The target is Dynein light chain roadblock from Scleractinia.

Target sequence: MAERATGEVKDVLKRIEDHENVVGVIIVDKDGQAIHSTLDAMETSYYIQHCSTLTAIARSTIRETDPTDDIQFFRIRTKKFEIMLAPERDYLLIVLQNIKTAGKFP

Starting nanobody, numbered sequentially along the chain: QVQLVESGGGLVQAGGSLRLSCAASGFTSIINYMAWYRQAPGKEREWVAAIILSTGSTKYADSVKGRFTISRDNAKNTVYLQMNSLKPEDTAVYYCYVLGISDYWGQGTQVTVSA

Here is the predicted structure of the unmutated complex.
């Protein structure tokens, strides 16, 4: 299971990482440790710390509204970039993306 | 490593009270949602009560409203379930639950309410 899931995750990660706007991908395990990251150690630790907290709060907000519901993913768009957060059963996927501004309006 | 430890279960007569405790440790993220679920023999696990730790907001399943109270020790990642006016229908294994980057469950504590 874990070895097969790791292989499938690597294939999905390659497709995500090859997308032109993606500048970072982190996968975090249940204990809060990076099992994959395209960023340096300092940036990885920074995003794990803050994105884990954001995810826990976002999930609790939905559960407060409806105890039978849960978040599948959410996006935070800033003036400079976008963070996508997808909690899974065994991990959290964090994807950082640039905002395209050349030739397009925001 | 993440741990949830329940305590306080036992045998009690109908109309009696019990207080369950759940201590959470080993989490690297903030804990903002803690809850109690229960599972009676032959039934699906059901949600009982929840607390949002940042606001103190609480919610209860209809079957326990007015009888059960969830609360937190402000100094610790510990929540309690005060169960009053217990009925035989409350007999179940009670599980502590934390919502974080994943779903975290305790091992459960048995509550048995005799007629």
């Amino acid at each position: 299971m874990a070895e097969r899931a790791t292989g499938e995750v690597k294939d999905v990660l390659k497709r995500i990482e090859d997308h032109e706007n993606v500048v970072g991908v982190i996968i975090v395990d249940k204990d809060g440790q990076a099992i994959h990251s395209t960023l340096d150690a300092m940036e990885t630790s920074y995003y794990i710390q803050h994105c884990s907290t954001l995810t826990a709060i976002a999930r609790s907000t939905i559960r407060e509204t409806d105890p039978t519901d849960d978040i599948q993913f959410f996006r935070i768009r800033t003036k400079k970039f976008e963070i996508m957060l997808a909690p899974e059963r065994d991990y959290l996927l964090i994807v950082l993306q640039n905002i395209k501004t050349a030739g397009k309006f925001p | 490593q993440v741990q949830l430890v329940e305590s306080g279960g036992g045998l009690v007569q109908a109309g009696g009270s019990l207080r369950l405790s759940c201590a959470a440790s080993g989490f690297t993220s903030i804990i903002n949602y803690m809850a109690w679920y229960r599972q009676a023999p032959g039934k699906e696990r059901e949600w009982v009560a929840a607390i949002i730790l940042s606001t103190g907001s609480t919610k209860y399943a209809d079957s326990v409203k007015g009888r059960f109270t969830i609360s937190r020790d402000n100094a610790k990642n510990t929540v309690y379930l005060q169960m009053n006016s217990l009925k035989p229908e409350d007999t179940a294994v009670y599980y502590c639950y934390v919502l974080g980057i994943s779903d975290y469950w305790g091992q459960g504590t048995q509550v048995t309410v005799s007629a």

Every structure and binding effect described here comes from computer prediction, not from measurement.

The first mutant, T28R in the nanobody's CDR1, is predicted to be neutral. The threonine only grazes the target's loop residues D31 and G32, and the longer arginine does the same while also brushing Q33. Despite the nearby aspartate, its positive charge finds no salt bridge. The starting design remains the current lead.

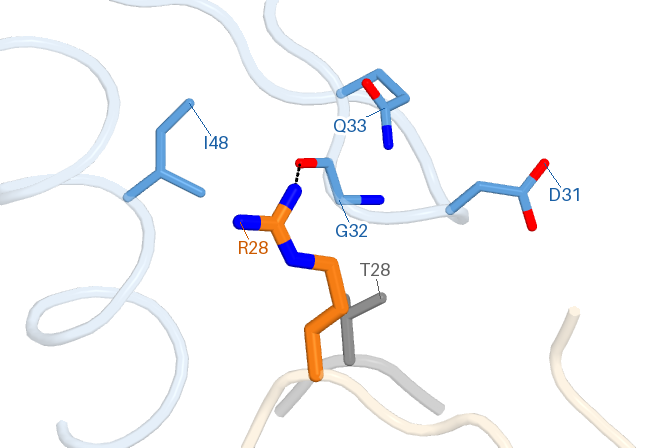
T28R near target residues D31, G32, Q33 and I48, with the old side chain in gray, the new one in orange and the target's residues in blue. Each close-up shows one of several predicted models, with close polar atoms joined by dashes; the text counts only contacts that most of the models share.

K59D, in CDR2, is predicted to stabilize the complex. The lysine donated a hydrogen bond to the backbone of the target's E64, whereas the aspartate makes no lasting contact. The binder's S57 also loses its hydrogen bond to E64. The contacts don't explain the gain, but K59D is carried forward in the current lead.

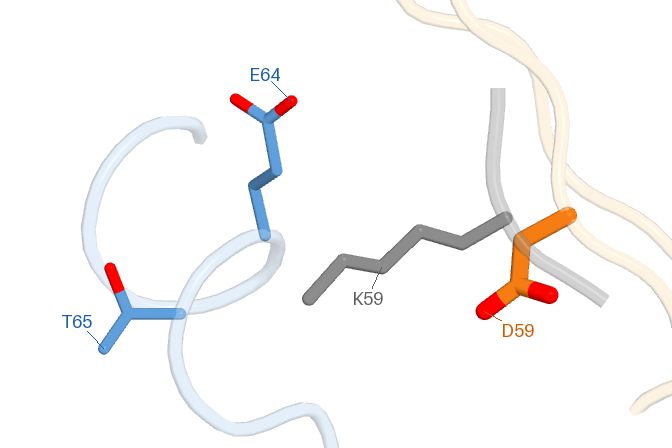
K59D beside the target's E64 and T65.

With G100Y in CDR3, the modelled interaction gets much weaker. The glycine's backbone forms a hydrogen bond with R59 on the target's helix, while the tyrosine mutant cannot be placed on the target with any confidence. Glycine lets a loop lie close to a surface and bend in ways other residues resist, and a large ring probably takes one or both advantages away.

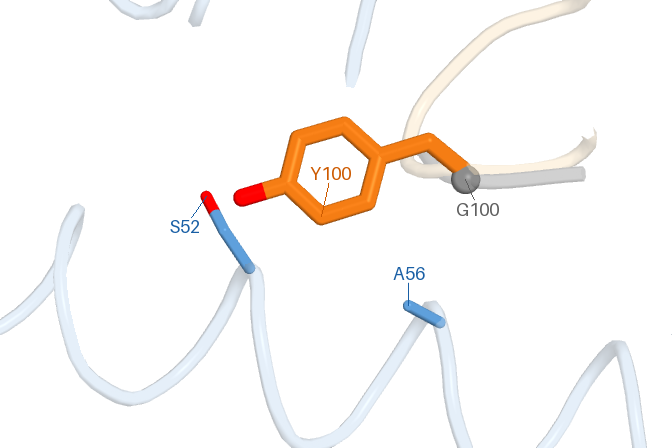
G100Y with the target's S52 and A56.

The double mutant I30S/Y104E is a large predicted loss. In the current lead, I30 in CDR1 rests against the target's helical residues T53 and I57. Y104 in CDR3 lies along the target's K30 and hydrogen bonds to its backbone. Both mutations trade a sizeable nonpolar surface for a smaller polar group, and no reliable binding arrangement emerges. This mutant alone cannot say which change matters more.

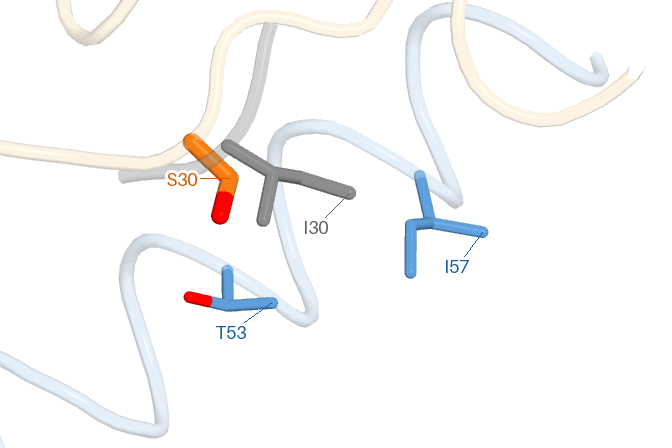
The I30S mutation of this pair, next to the target's T53 and I57.

Y97F/G100Y also comes out far behind in the prediction, with no trustworthy model of the complex. Phenylalanine lacks the hydroxyl with which Y97, in CDR3, can hydrogen bond to the target's R63. However, G100Y was already very damaging by itself, so the result says little about the value of that hydroxyl.

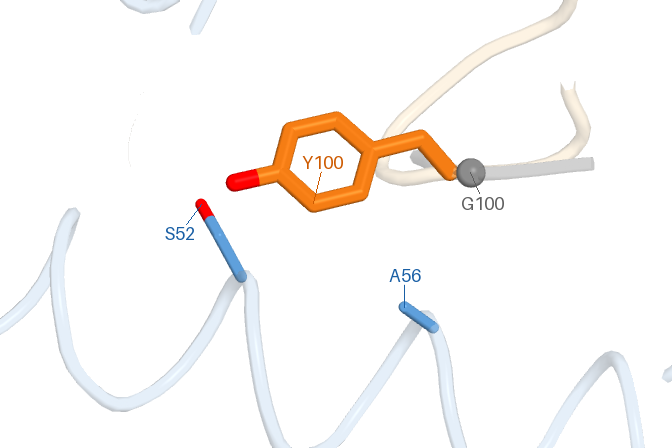
G100Y from the double mutant, shown with target residues S52 and A56.

S102N, in CDR3, is predicted to destabilize the complex severely. The serine hydrogen bonds to the backbone of the target's R89 and uses its own backbone to bond with R59. Asparagine keeps these bonds, reaches the backbone of the target's E88 and leans on K30. The contacts give no reason for the loss. A larger amide may fit awkwardly against this target loop, and extra hydrogen bonds are no guarantee of a better design.

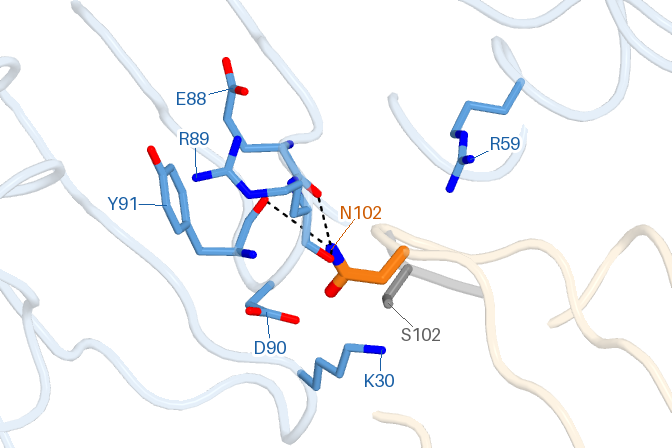
S102N among the target's K30, R59, E88, R89, D90 and Y91.

Y104Q is predicted to be very harmful. Tyrosine offers the target's K30 a flat ring to lie against, along with a hydrogen bond to its backbone. Glutamine can form hydrogen bonds too, yet the mutant has no dependable placement on the target. The aromatic ring may be what counts, since it suits the long hydrocarbon stretch of a lysine side chain.

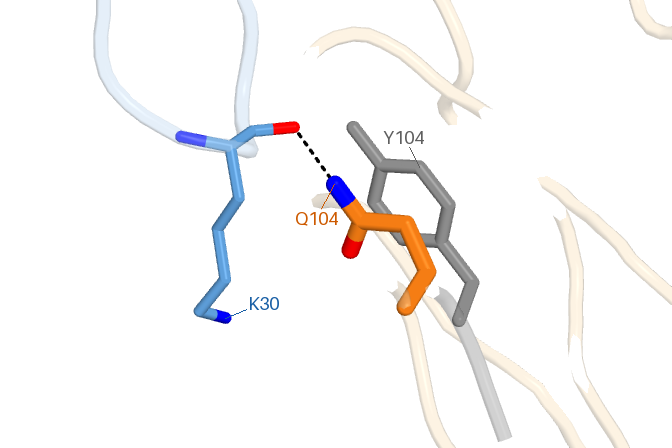
Y104Q next to K30 of the target.

Y33H, in CDR1, is a predicted gain. In the current lead, the tyrosine sits against the target's R63. Histidine keeps that contact and also nestles against S60, forming a hydrogen bond with it. Elsewhere, the binder's N32 gives up its own bond to S60, and its S102 gains one to the target's D90. The smaller, polar ring plausibly fits this part of the helix better. Y33H joins K59D in the current lead.

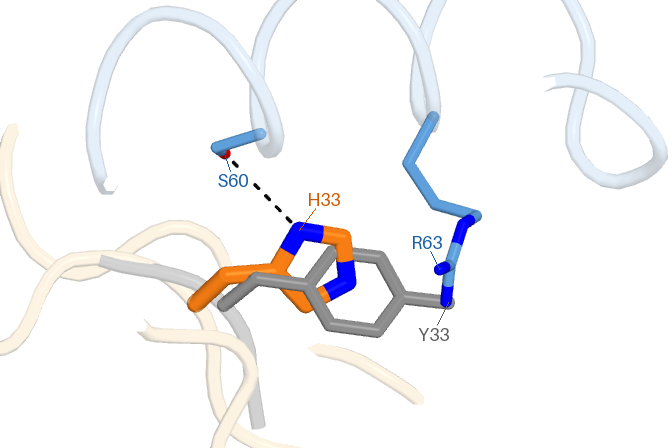
Y33H with the target's S60 and R63.

G100I makes the modelled interaction far weaker. The glycine's backbone bond to the target's R59 gives way to a complex too uncertain to interpret. Isoleucine branches right next to the backbone, making it both bulky and restrictive. Together with the tyrosine result, this suggests that the position has little room for a side chain.

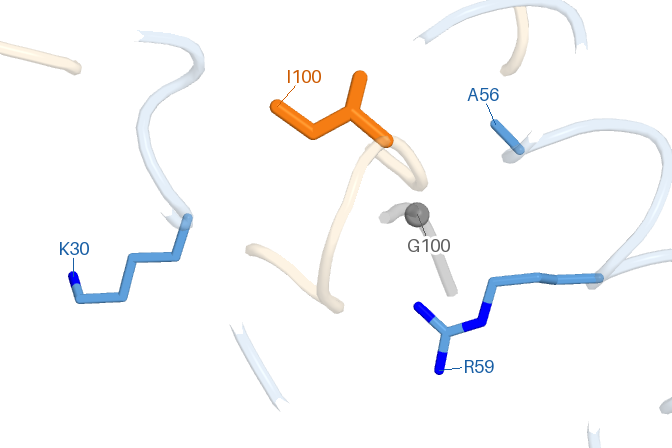
G100I alongside target residues K30, A56 and R59.

I101N, one step along CDR3, comes out behind in the prediction. The isoleucine touches the target's S52 and T55 on the helix and L92 on a strand. Asparagine stays in contact with the helix but loses L92, and the bond from the binder's S102 to the target's D90 disappears. A polar amide is a poor partner for leucine, so the likely cost is hydrophobic contact.

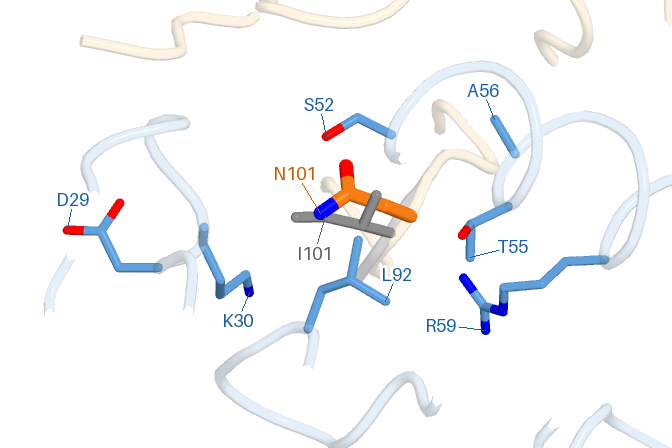
I101N surrounded by the target's D29, K30, S52, T55, A56, R59 and L92.

For L99F, also in CDR3, the predicted loss is large. Leucine fits against the target's R59, S60 and R63, where the arginine stems can supply a nonpolar surface. With phenylalanine, the prediction settles on no convincing complex. The ring is just as hydrophobic but broader and more rigid, which points to a problem of shape.

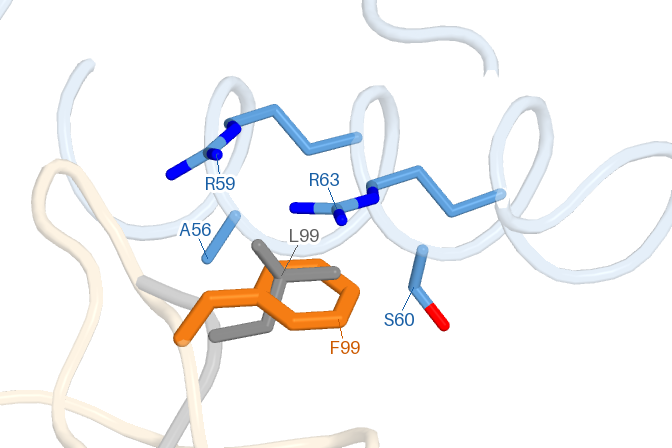
L99F facing the target's A56, R59, S60 and R63.

L99Q is predicted to be harmful too, though less so. Glutamine keeps leucine's contacts with the target's R59 and R63, drops S60 and adds a hydrogen bond to D70. Around it, the binder's N32 and Y37 gain bonds to the target's S60 and R63, respectively. Meanwhile, the binder's H33 loses its bond to S60, I30 its backbone bond to T53, and I101 its contact with T55. A flexible side chain seems to fit here, but the new polar contacts apparently don't replace leucine's snug fit.

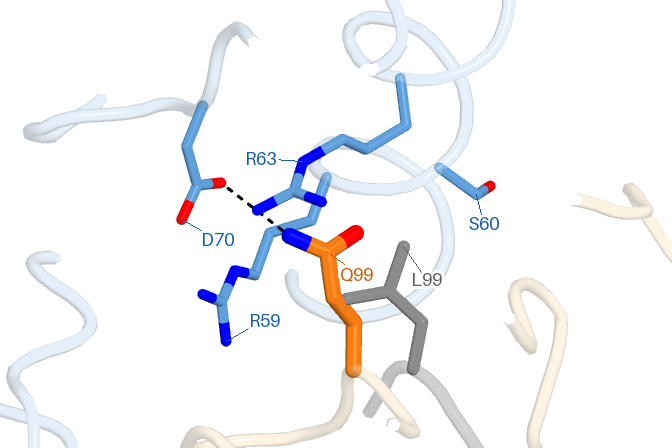
L99Q with R59, S60, R63 and D70 of the target.

I30L/D103Y is predicted to destabilize the complex greatly. The binder's I30 lies against the target's T53 and I57, with a backbone hydrogen bond to T53, while D103 in CDR3 forms a salt bridge with R59. The mutant yields no credible bound arrangement. Removing a charge is the more drastic chemical change, but leucine also branches differently from isoleucine, and the two effects cannot be separated.

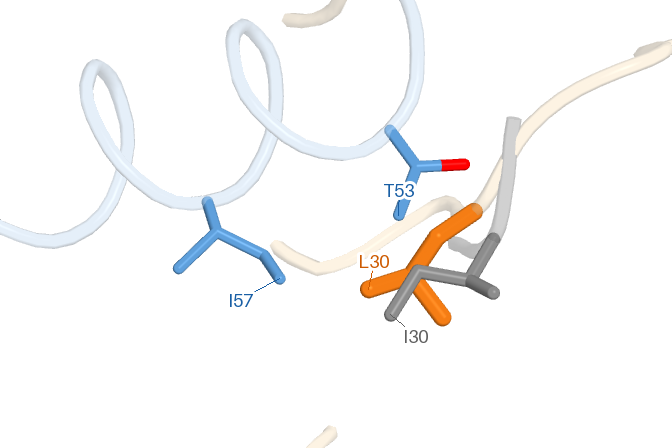
I30L from this pair, beside target residues T53 and I57.

G100K comes out far behind in the prediction. Lysine preserves the backbone hydrogen bond to the target's R59, but the nanobody shifts on the target. The binder's V2 and I30 lose their backbone bonds to D31 and T53, respectively, and its S29 comes away from the target's S52. Aromatic, branched and flexible replacements have now all fared badly, which suggests that the loop needs glycine's small size or backbone freedom.

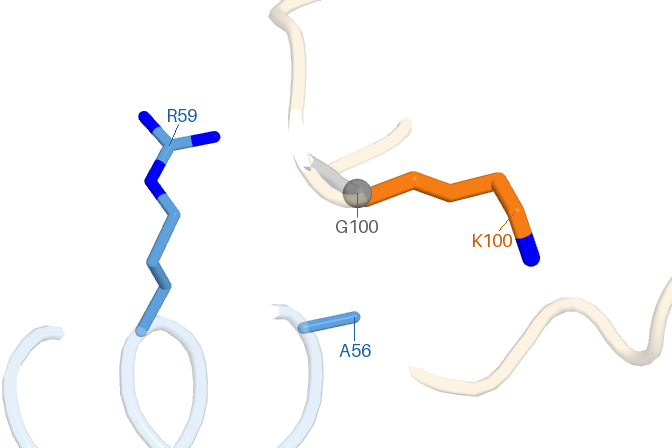
G100K near the target's A56 and R59.

L99V/D103S is a heavy predicted loss, and the binder's position on the target becomes uncertain. Valine shortens the side chain that lay against the target's R59, S60 and R63, and serine removes the charge that paired with R59. Both mutations affect the same arginine, and either or both could be responsible.

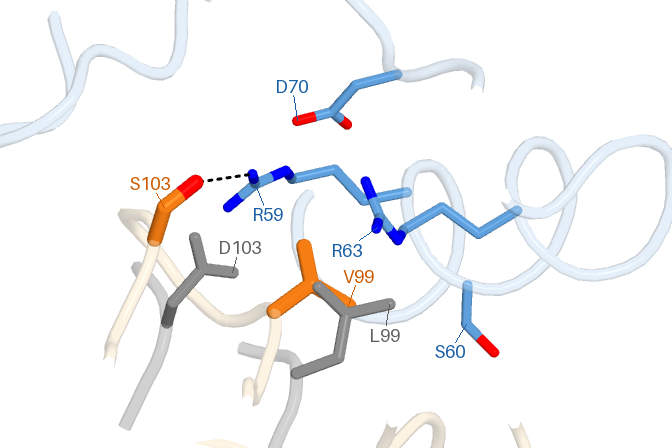
L99V/D103S with the target's R59, S60, R63 and D70.

With S29G/I52T, the modelled interaction gets stronger. In CDR1, the serine pressed against the target's S52 and T53, whereas glycine only skims them and Q49. The neighboring binder residue T28 now settles onto the target's I48 and S52. In CDR2, threonine keeps isoleucine's contact with the target's E64 and adds a hydrogen bond, as suits a hydroxyl beside a carboxylate. The binder's N32 regains its bond to S60, while H33 loses that bond and its contact with R63. The gain could come from a reseated CDR1, the new bond to E64 or both, and the two mutations enter the current lead together.

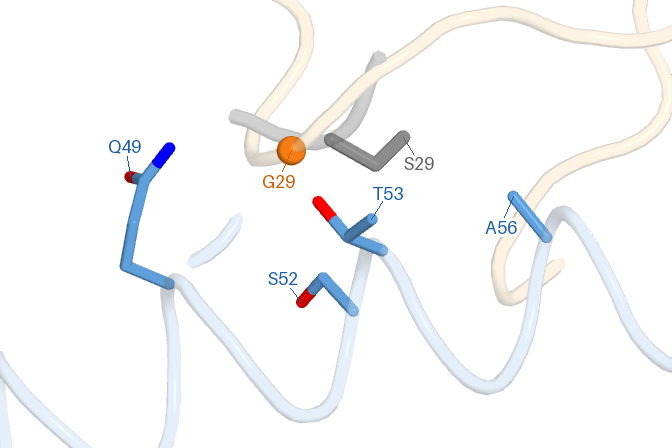
The S29G mutation of this pair, with the target's Q49, S52, T53 and A56.

On its own, Y104E is predicted to be very harmful. Glutamate still touches the target's K30 but loses tyrosine's hydrogen bond to its backbone, and no salt bridge forms despite the opposite charges. Other contacts slide as well. The binder's T28 gains the target's G32 and loses I48, I101 trades T55 for V28 and D29, and I30 loses its backbone bond to T53. As with glutamine, a flexible polar side chain seems unable to hold the interface as tyrosine does.

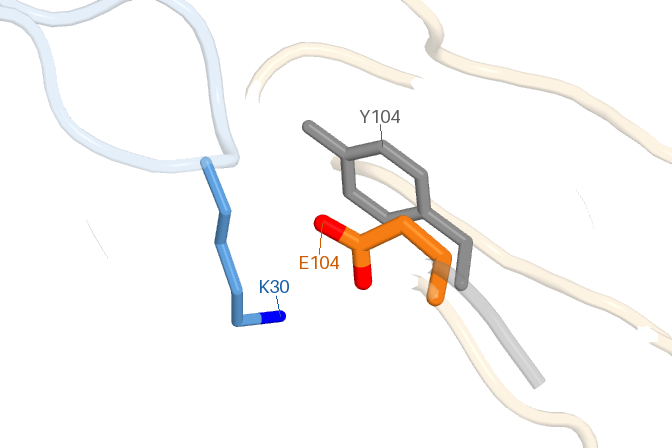
Y104E against the target's K30.

D103L weakens the modelled interaction sharply. The aspartate's salt bridge with the target's R59 is gone, and leucine makes only glancing contact with R59 and R63. The backbone bond to R59 from the binder's S102 is replaced by one from I101, which loses touch with the target's T55. Every mutant lacking D103 has done much worse, and this single mutation is the best evidence that the charge pair matters.

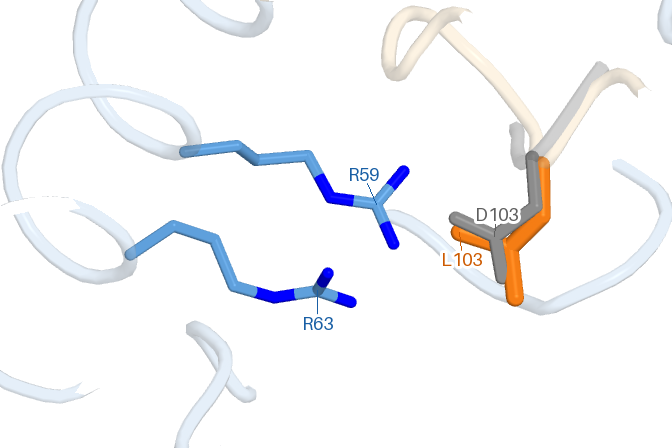
D103L beside the target's R59 and R63.

G26E/Y104L comes out well behind in the prediction, without a reliable model of the complex. G26, in CDR1, has no persistent contact with the target, though replacing a glycine can alter a loop. Leucine keeps position 104 hydrophobic but lacks the ring and hydroxyl that tyrosine presents to the target's K30. The loss fits the other results at that position, although G26E may contribute.

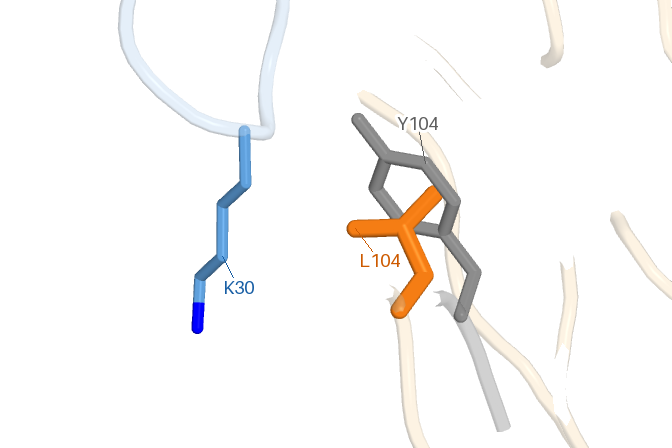
Y104L from the double mutant, next to the target's K30.

The best design overall is therefore S29G/Y33H/I52T/K59D. It is predicted to bind far better than the starting nanobody, and its modelled interface carries moderate confidence.

Final sequence: QVQLVESGGGLVQAGGSLRLSCAASGFTGIINHMAWYRQAPGKEREWVAAITLSTGSTDYADSVKGRFTISRDNAKNTVYLQMNSLKPEDTAVYYCYVLGISDYWGQGTQVTVSA

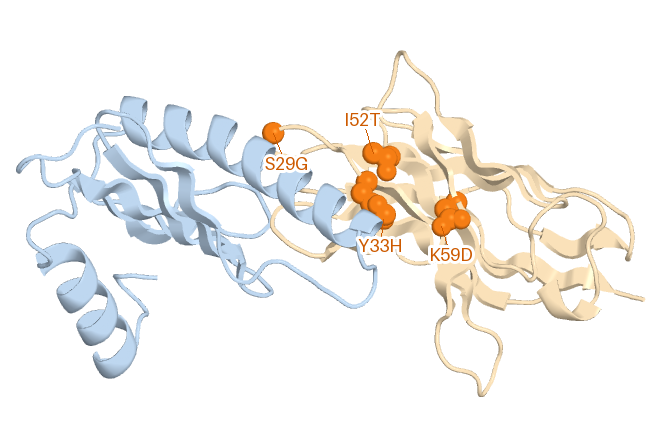
The whole final complex, with the target in pale blue, the binder in pale orange and the side chains that differ from the start as orange spheres.

The predictions favor a binder whose CDR3 is closely fitted around the target's R59. That arginine pairs with an aspartate at binder position 103, takes backbone hydrogen bonds from G100 and S102, and shares a leucine at 99 with R63. Position 100 does best as glycine and 102 as a small serine. Position 101 prefers a hydrophobic side chain that reaches the target's L92, and 104 a tyrosine lying along K30. The binder's I30, against T53 and I57, and Y97, bonded to R63, also contribute contacts, though neither was changed alone.

The predicted gains lie in CDR1 and CDR2. They favor histidine at binder position 33, aspartate at 59, and the combination of glycine at 29 with threonine at 52, whose hydroxyl bonds to the target's E64. They argue against adding a side chain at 100, putting a bulky ring at 99, making 99 or 101 polar, enlarging 102, removing the charge at 103 or giving up the tyrosine at 104.